# A nanobody against Sm D2, change by change

The binder covers a stretch of β-strands and adjoining loops on small nuclear ribonucleoprotein Sm D2 from Liliopsida, where hydrophobic side chains lie among charged and polar ones.

Target sequence: MAEENQAGKKEEEEFSTGPLSVLMMSVKNNTQVLINCRNNKKLLGRVRAFDRHCNMVLENVREMWTEVPKTGKGKKKALPVNKDRFISKMFLRGDSVIIVLRNPK

Starting nanobody: QWQLVESGGGLVQAGGSLRLSCTASGFLESDALVGWYRQTAGNEREWVAFILGEGLTVYADSVKGRFTISRDNAKNTVYLQMNSLKPEDTAVYYCAASPASDFPNTHWGQGTPVTVSS

A model of the two together, with the target as the first chain:
């Protein structure tokens, strides 16, 4: 009972001051973050929940990426196309996260 | 209420520069995502750059290092500084705003044509 309360307070203190504070501030302040993911995807959205492994629930997300269309005989002449979409809510695996940038204010 | 007006397009020689402006006629929230898209004939509109707030920016790989997006909240205006222009940058450029208060809607300008001649 008391040990669980102290562990919960210690974890919350670590999320408020440690490296995961970037995510905690998004949760607390309802602010956006920019997440660079593997596979050249970028996500701009708000963190609703996260854990120590950077698994996240994101809301109101703009997903941005670049595609190179296949042109049959290879793709040496295909031009990249920059695409985006809105996602209202998503789960993001922490192992897909490379960099998280906070909105400065 | 949400009107976006682009300006600054025109004809320029390759290697030249243009500065596009996008002015919102209504309130533009400081946390609104504002971006520039471009479109060539027969192709889908594609994003070029985005800005959130005063400093969080995203660029397409094809323009990174040549284009700079910036924002002047006092003037309710977002700029796209386009340097080292190439003929491949020829397109109609559109401003788009996605205010957090109006998610998921995106508001579009009418477009400003840019032609880069060789």
């Amino acid at each position: 009972m008391a040990e669980e309360n102290q562990a919960g307070k210690k974890e919350e203190e670590e999320f408020s001051t440690g490296p995961l504070s970037v995510l905690m501030m998004s949760v607390k302040n309802n602010t956006q973050v920019l997440i660079n993911c593997r596979n050249n995807k970028k996500l701009l959205g708000r963190v609703r929940a996260f854990d120590r492994h950077c698994n996240m629930v994101l809301e109101n997300v703009r997903e941005m990426w670049t595609e190179v269309p296949k042109t049959g005989k290879g793709k040496k002449k295909a031009l990249p196309v920059n695409k985006d979409r809105f996602i209202s809510k998503m789960f993001l695996r922490g192992d897909s996260v490379i960099i998280v940038l906070r909105n400065p204010k | 209420q949400w009107q976006l007006v682009e300006s600054g397009g025109g004809l320029v020689q390759a290697g030249g520069s243009l500065r596009l402006s996008c002015t919102a006629s209504g309130f533009l929230e400081s946390d609104a995502l504002v971006g520039w898209y471009r479109q060539t004939a027969g192709n889908e509109r594609e994003w070029v750059a985005f800005i959130l707030g005063e400093g969080l920016t995203v660029y397409a790989d094809s323009v990174k290092g040549r284009f700079t997006i910036s924002r002047d909240n006092a003037k309710n205006t977002v700029y796209l500084q386009m340097n080292s222009l190439k003929p491949e940058d020829t397109a109609v450029y559109y401003c788009a705003a996605s205010p957090a208060s109006d998610f998921p809607n995106t508001h579009w300008g009418q477009g400003t044509p840019v032609t880069v001649s060789s």

Every structure and effect described here comes from computational prediction, not measurement. Residues are numbered sequentially along each chain, not by an antibody scheme, and belong to the binder unless marked as the target's. Each mutant is compared with the parent sequence, the best design so far.

## Phe50 to Trp, Val58 to Tyr

Q: Do Phe50 to Trp and Val58 to Tyr make a better, worse or equivalent binder?

A: A far worse one, by prediction. In the parent, these CDR2 residues share target Met64, with Phe50 also against target Arg62 and Val58 against target Leu34 and Lys42. The mutant has no reliable pose, perhaps because larger rings crowd this patch.

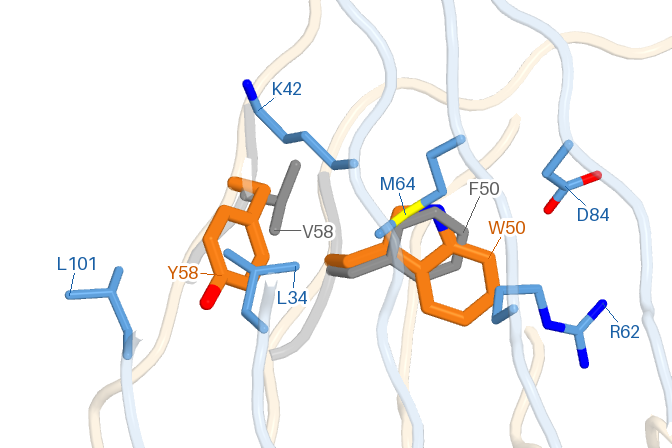
Phe50 to Trp and Val58 to Tyr (old gray, new orange), with target Leu34, Arg62 and Met64 in blue. Here and below, any dashes link polar atoms that lie close in one sampled model; the text counts only contacts that most of the models share.

## Glu54 to Gln, Phe103 to His

Q: Do Glu54 to Gln and Phe103 to His affect binding?

A: They seem to: predicted binding improves, and both carry forward. Glu54 has no steady contact, while neutral Gln54 grazes target Pro104 and Lys105. In CDR3, Phe103 lies against target Asn60, Phe86 and Ser88, whereas His103 only brushes target Phe86. These sparse contacts don't explain the gain.

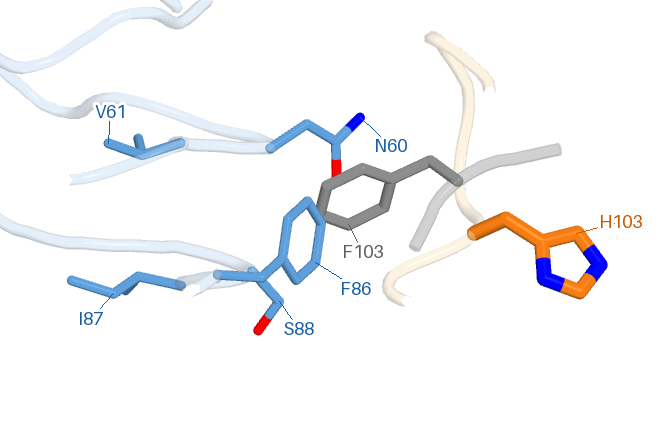
Phe103 to His, with target Asn60, Phe86 and Ser88.

## Leu52 to Tyr, Val58 to Leu

Q: Would the mutant with Leu52 to Tyr and Val58 to Leu bind better or worse?

A: Worse than the parent, as modelled. In CDR2, Leu52 meets target Gln32 and Leu44, but Tyr52 keeps only the first. Leu58 retains valine's partners, so the lost hydrophobic contact may be the cost.

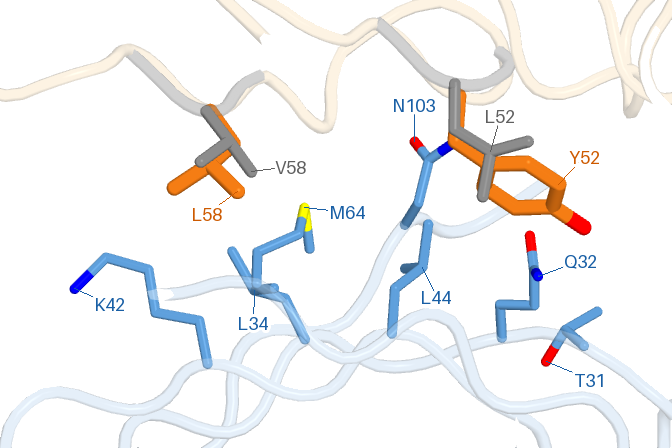
Leu52 to Tyr and Val58 to Leu, with target Gln32, Leu34 and Leu44.

## Leu52 to Ser, Asp102 to Asn

Q: Which way does binding move with Leu52 to Ser and Asp102 to Asn?

A: Upward in the prediction, and both join the parent sequence. Ser52 gives up target Leu44 and only skims target Gln32. Asn102 brushes target Asn60, where aspartate has no steady partner. Phe50, Gln54 and Leu56 gain target Asp84, Thr31 and Val33 respectively, though other contacts go. A small residue may let CDR2 settle differently.

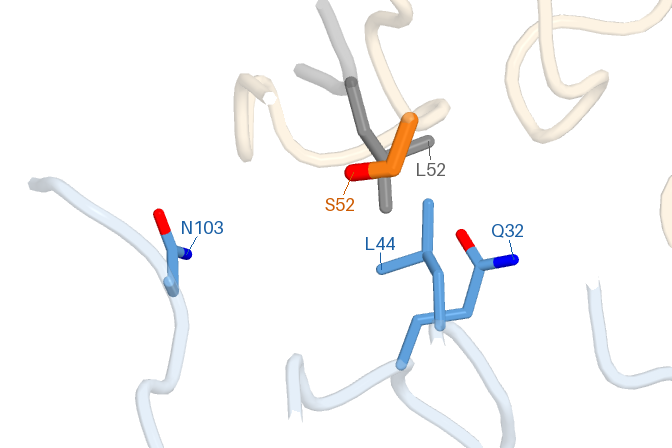
Leu52 to Ser, with target Gln32, Leu44 and Asn103.

## Leu56 to Tyr, Pro104 to Tyr

Q: What do Leu56 to Tyr and Pro104 to Tyr do to binding?

A: They greatly weaken predicted binding. Leu56 in CDR2 rests on hydrophobic target Val33, Leu34 and Leu44, and Pro104 in CDR3 on target Phe86. No dependable complex emerges with the tyrosines, either of which may be too bulky.

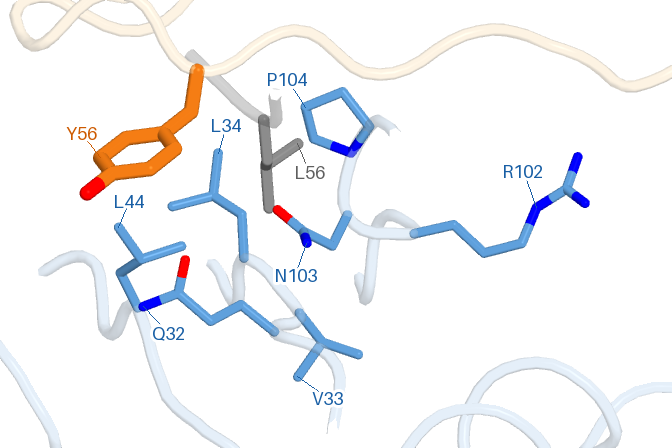
Leu56 to Tyr, with target Val33, Leu34 and Leu44.

## Ser52 to Leu, Gln54 to Glu

Q: Would you keep or drop Ser52 to Leu with Gln54 to Glu?

A: Drop it; predicted binding suffers. Leu52 regains target Leu44, but position 54 trades target Thr31 and Asn103 for a faint touch on target Lys105. Phe50 loses target Arg62 and Asp84, suggesting that the extra packing comes at a neighbour's expense.

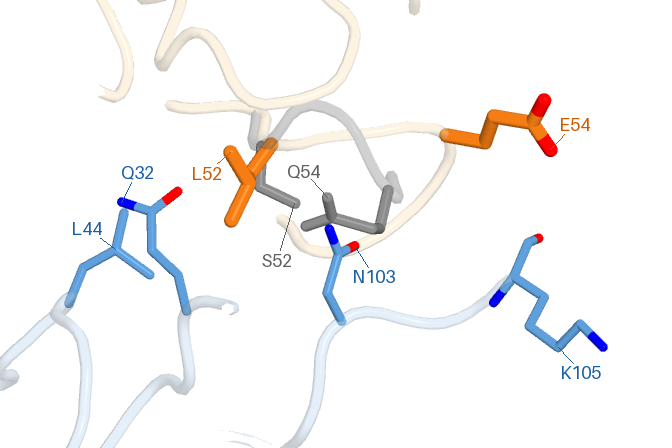
Ser52 to Leu and Gln54 to Glu, the old binder laid onto the new pose, with target Gln32, Leu44 and Lys105.

## Gln54 to Ser, Pro104 to Trp

Q: Is the binder better, worse or equivalent with Gln54 to Ser and Pro104 to Trp?

A: Far worse, as computed. The parent's Gln54 reaches target Thr31 and Asn103, and its Pro104 meets target Phe86. The mutant cannot be placed confidently. A large ring at 104 is again a suspect, though not isolated.

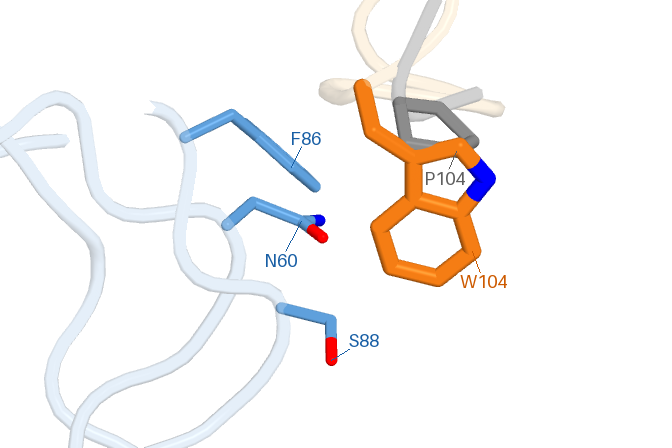
Pro104 to Trp, overlaid on the parent's pose, with target Asn60, Phe86 and Ser88.

## Gln54 to Glu, Pro104 to Arg

Q: Is binding affected by Gln54 to Glu and Pro104 to Arg?

A: It doesn't appear to be in the prediction, so the parent stays. Glu54 keeps target Thr31 and forms hydrogen bonds with target Gln32 and Asn103, while Arg104 loses proline's contact with target Phe86. Gains and losses may cancel.

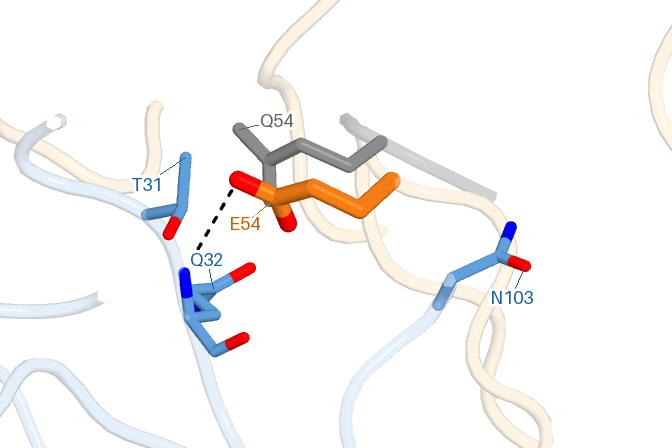
Gln54 to Glu, with target Thr31, Gln32 and Asn103.

## Leu33 to Ile, Ala100 to Pro

Q: Would Leu33 to Ile with Ala100 to Pro bind better or worse than the parent?

A: Better, by prediction, and both carry forward. In CDR1, Ile33 keeps target Leu44 and exchanges target Arg62 for Gln32. Pro100 in CDR3 loses alanine's backbone hydrogen bond to target Asn60. However, the backbones of Asp31 and Gly53 now bond to target Gln32, which plausibly outweighs that loss.

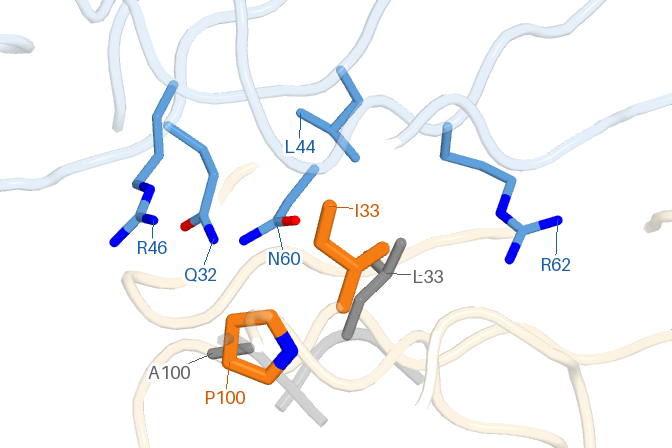
Leu33 to Ile and Ala100 to Pro, with target Gln32, Leu44 and Asn60.

## Ser52 to Trp, Pro104 to Val

Q: In which direction do Ser52 to Trp and Pro104 to Val move binding?

A: Sharply downward, as modelled. In this parent, Ser52 fits against target Gln32 and Leu44. Trp52 adds target Leu34, while Val104 loses a light touch on target Phe86. Gly53's bond to target Gln32 disappears, and Trp47 and Phe50 lose target Asp84, as though the indole props the surfaces apart.

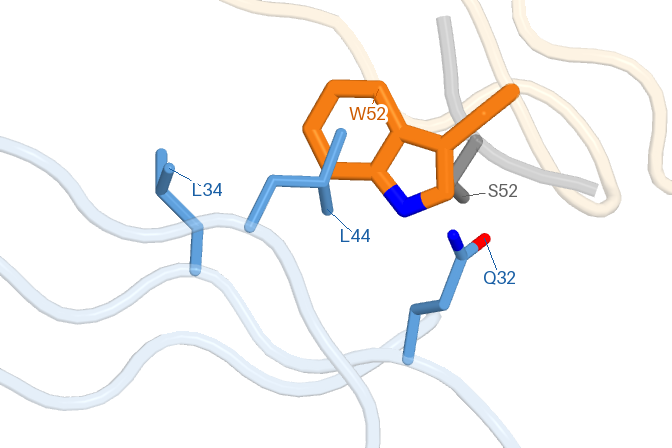
Ser52 to Trp, with target Gln32, Leu34 and Leu44.

## Phe50 to Arg, Pro100 to Asp

Q: What happens to binding with Phe50 to Arg and Pro100 to Asp?

A: It is predicted to weaken severely, with no trustworthy pose. Pro100 has no steady contact to lose, but Phe50 spans target Arg62, Met64 and Asp84. Replacing that ring with a positive charge near a target arginine is the likelier problem.

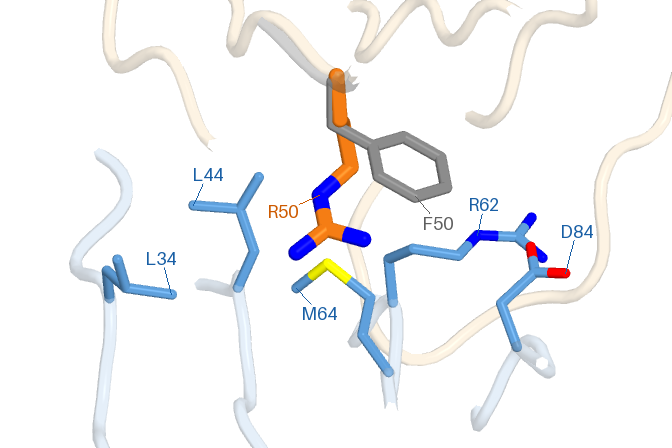
Phe50 to Arg, overlaid on the parent's pose, with target Arg62, Met64 and Asp84.

## Phe50 to Glu, Ser52 to Gly

Q: Should Phe50 to Glu with Ser52 to Gly be kept or dropped?

A: Dropped; computed binding suffers badly, and the pose is uncertain. Glutamate could in principle pair with target Arg62, but probably cannot replace the ring over target Met64. Glycine also removes the side chain facing target Gln32 and Leu44.

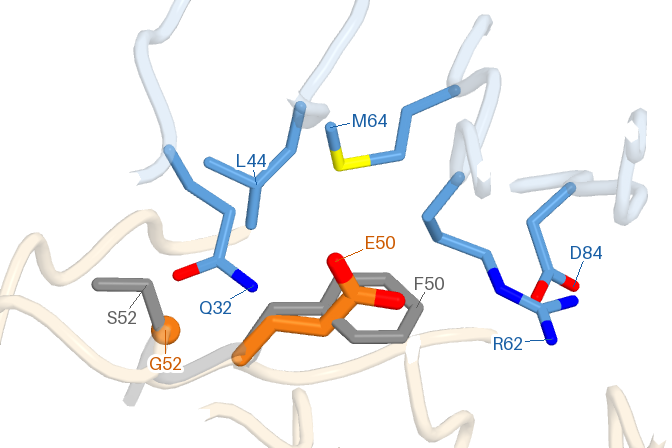
Phe50 to Glu and Ser52 to Gly, overlaid on the parent's pose, with target Gln32, Arg62 and Met64.

## Ser52 to Arg, Ser98 to Thr

Q: How do Ser52 to Arg and Ser98 to Thr rate: better, worse or equivalent?

A: Far worse in predicted binding. Arg52 keeps serine's partners and bonds to the backbone of target Asn60, but sits near positively charged target Arg46. Asp31, Ile33 and Gly53 all lose target Gln32. In CDR3, Thr98 still bonds to target Arg62 but leaves target Phe86. Crowding and repulsion may both contribute.

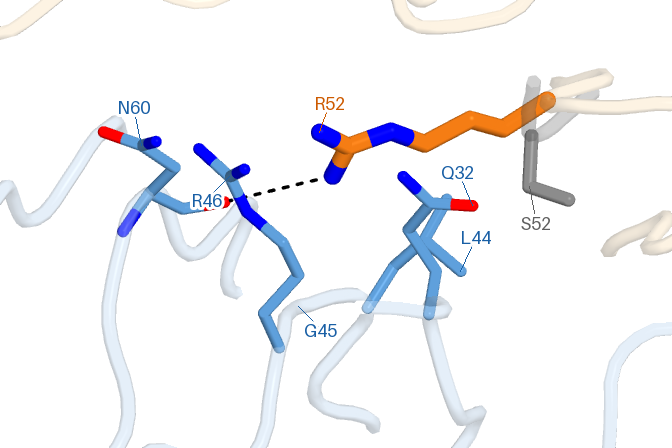
Ser52 to Arg, with target Gln32, Arg46 and Asn60.

## Phe50 to Arg, Leu56 to Tyr

Q: Do Phe50 to Arg and Leu56 to Tyr alter binding?

A: Apparently so: modelled binding weakens greatly, with no convincing pose. The parent covers target Met64 with Phe50, and target Val33, Leu34 and Leu44 with Leu56, so the pair probably disturbs much of the hydrophobic interface.

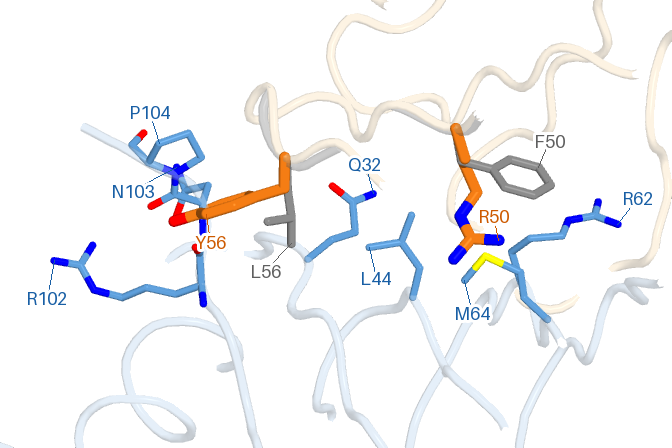
Phe50 to Arg and Leu56 to Tyr, overlaid on the parent's pose, with target Leu44, Arg62 and Met64.

## Phe50 to Asn, Ser52 to Met

Q: Would binding be better or worse with Phe50 to Asn and Ser52 to Met?

A: Far worse than the parent's, by prediction. Of the ring's three partners, Asn50 only grazes target Met64. Met52 reaches nothing beyond serine's partners, while Ile33 and Gly53 lose target Gln32. Position 50 may now be too small and 52 too large.

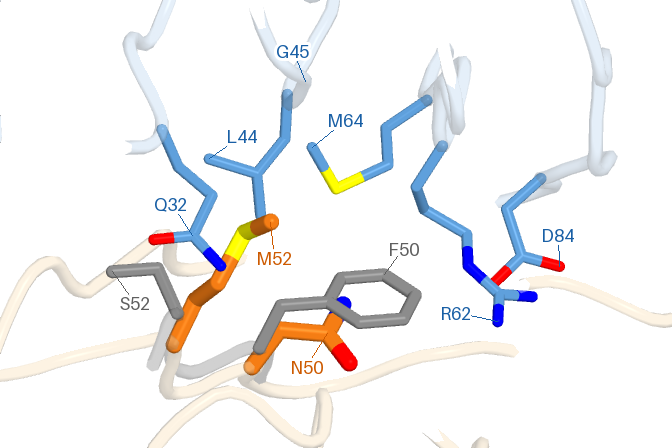
Phe50 to Asn and Ser52 to Met, with target Gln32, Leu44 and Met64.

## Phe50 to Arg, Ser101 to Arg

Q: Where does binding go with Phe50 to Arg and Ser101 to Arg?

A: Steeply downward, as computed, with no clear placement on the target. Ser101 in CDR3 has no steady partner, so suspicion again falls on removing the ring from target Arg62, Met64 and Asp84.

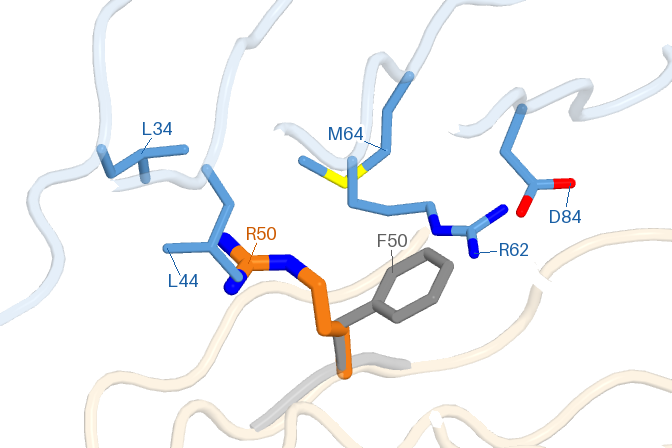
Phe50 to Arg, overlaid on the parent's pose, with target Arg62, Met64 and Asp84.

## Ser52 to Tyr, Val58 to Leu

Q: What effect do Ser52 to Tyr and Val58 to Leu have?

A: They weaken predicted binding greatly. Leu58, like valine, meets target Leu34 and Met64. Tyr52 adds target Asn103 and a hydrogen bond to the backbone of target Gln32, yet Asp31 and Gly53 lose their bonds to that glutamine. Bulk at 52 again seems to displace its neighbours.

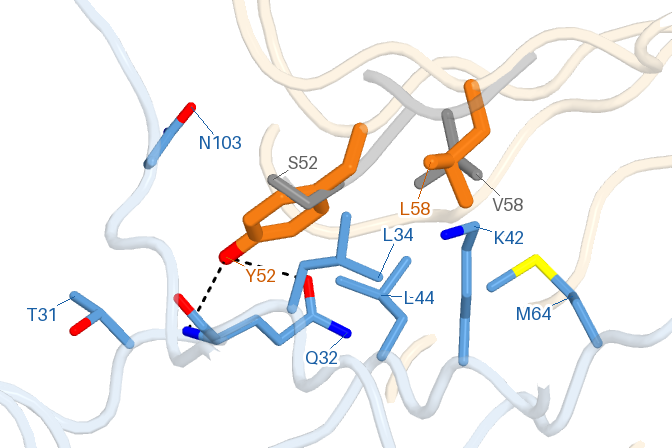
Ser52 to Tyr and Val58 to Leu, with target Gln32, Leu34 and Met64.

## Asp31 to Asn, Pro104 to Leu

Q: Would you keep Asp31 to Asn with Pro104 to Leu, or drop it?

A: Either way; predicted binding hardly shifts, and the parent stays. Asn31 in CDR1 loses the salt bridge to target Arg46 but keeps its backbone bond to target Gln32. Leu104 gives up a faint contact with target Phe86. Neither lost contact seems essential.

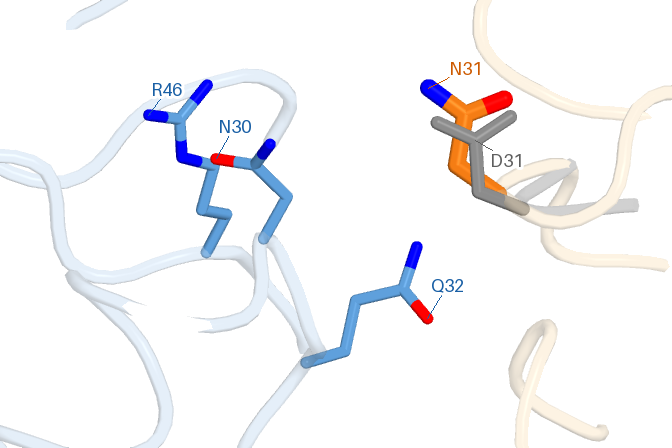
Asp31 to Asn, with target Asn30, Gln32 and Arg46.

## The resulting design and what the target wants

The best design combines Leu33 to Ile, Leu52 to Ser, Glu54 to Gln, Ala100 to Pro, Asp102 to Asn and Phe103 to His. It is predicted to bind far better than the start, with a confidently modelled interface.

Final sequence: QWQLVESGGGLVQAGGSLRLSCTASGFLESDAIVGWYRQTAGNEREWVAFISGQGLTVYADSVKGRFTISRDNAKNTVYLQMNSLKPEDTAVYYCAASPPSNHPNTHWGQGTPVTVSS

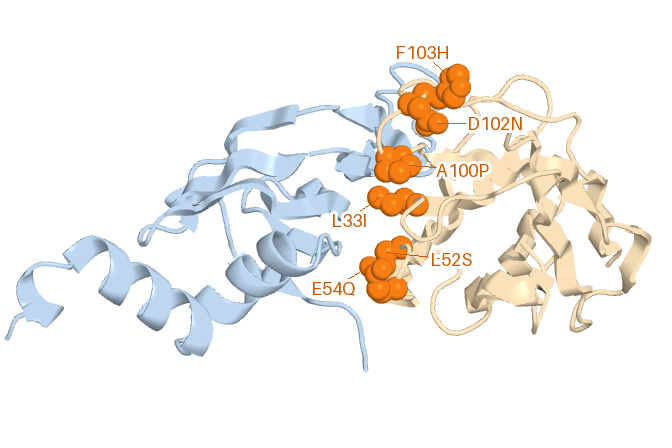
The whole complex, target pale blue and binder pale orange, with side chains that differ from the start as orange spheres.

The predictions favor a hydrophobic core of Phe50 over target Arg62, Met64 and Asp84, with aliphatic Ile33, Leu56 and Val58 around target Leu34 and Leu44. They favor a small serine at 52, which appears to leave room for the backbones of Asp31 and Gly53 to bond to target Gln32. Ser98 bonds to target Arg62. Framework residues Tyr37, Glu44, Glu46 and Trp47, never varied here, hold the target strand from Asn82 to Asp84.

The predictions disfavor replacing Phe50, enlarging Ser52, or placing large aromatic rings at 56, 58 or 104, while Asn31, Glu54, and arginine or leucine at 104 can be tolerated. Because the changes all come in pairs, each single-position preference remains an inference.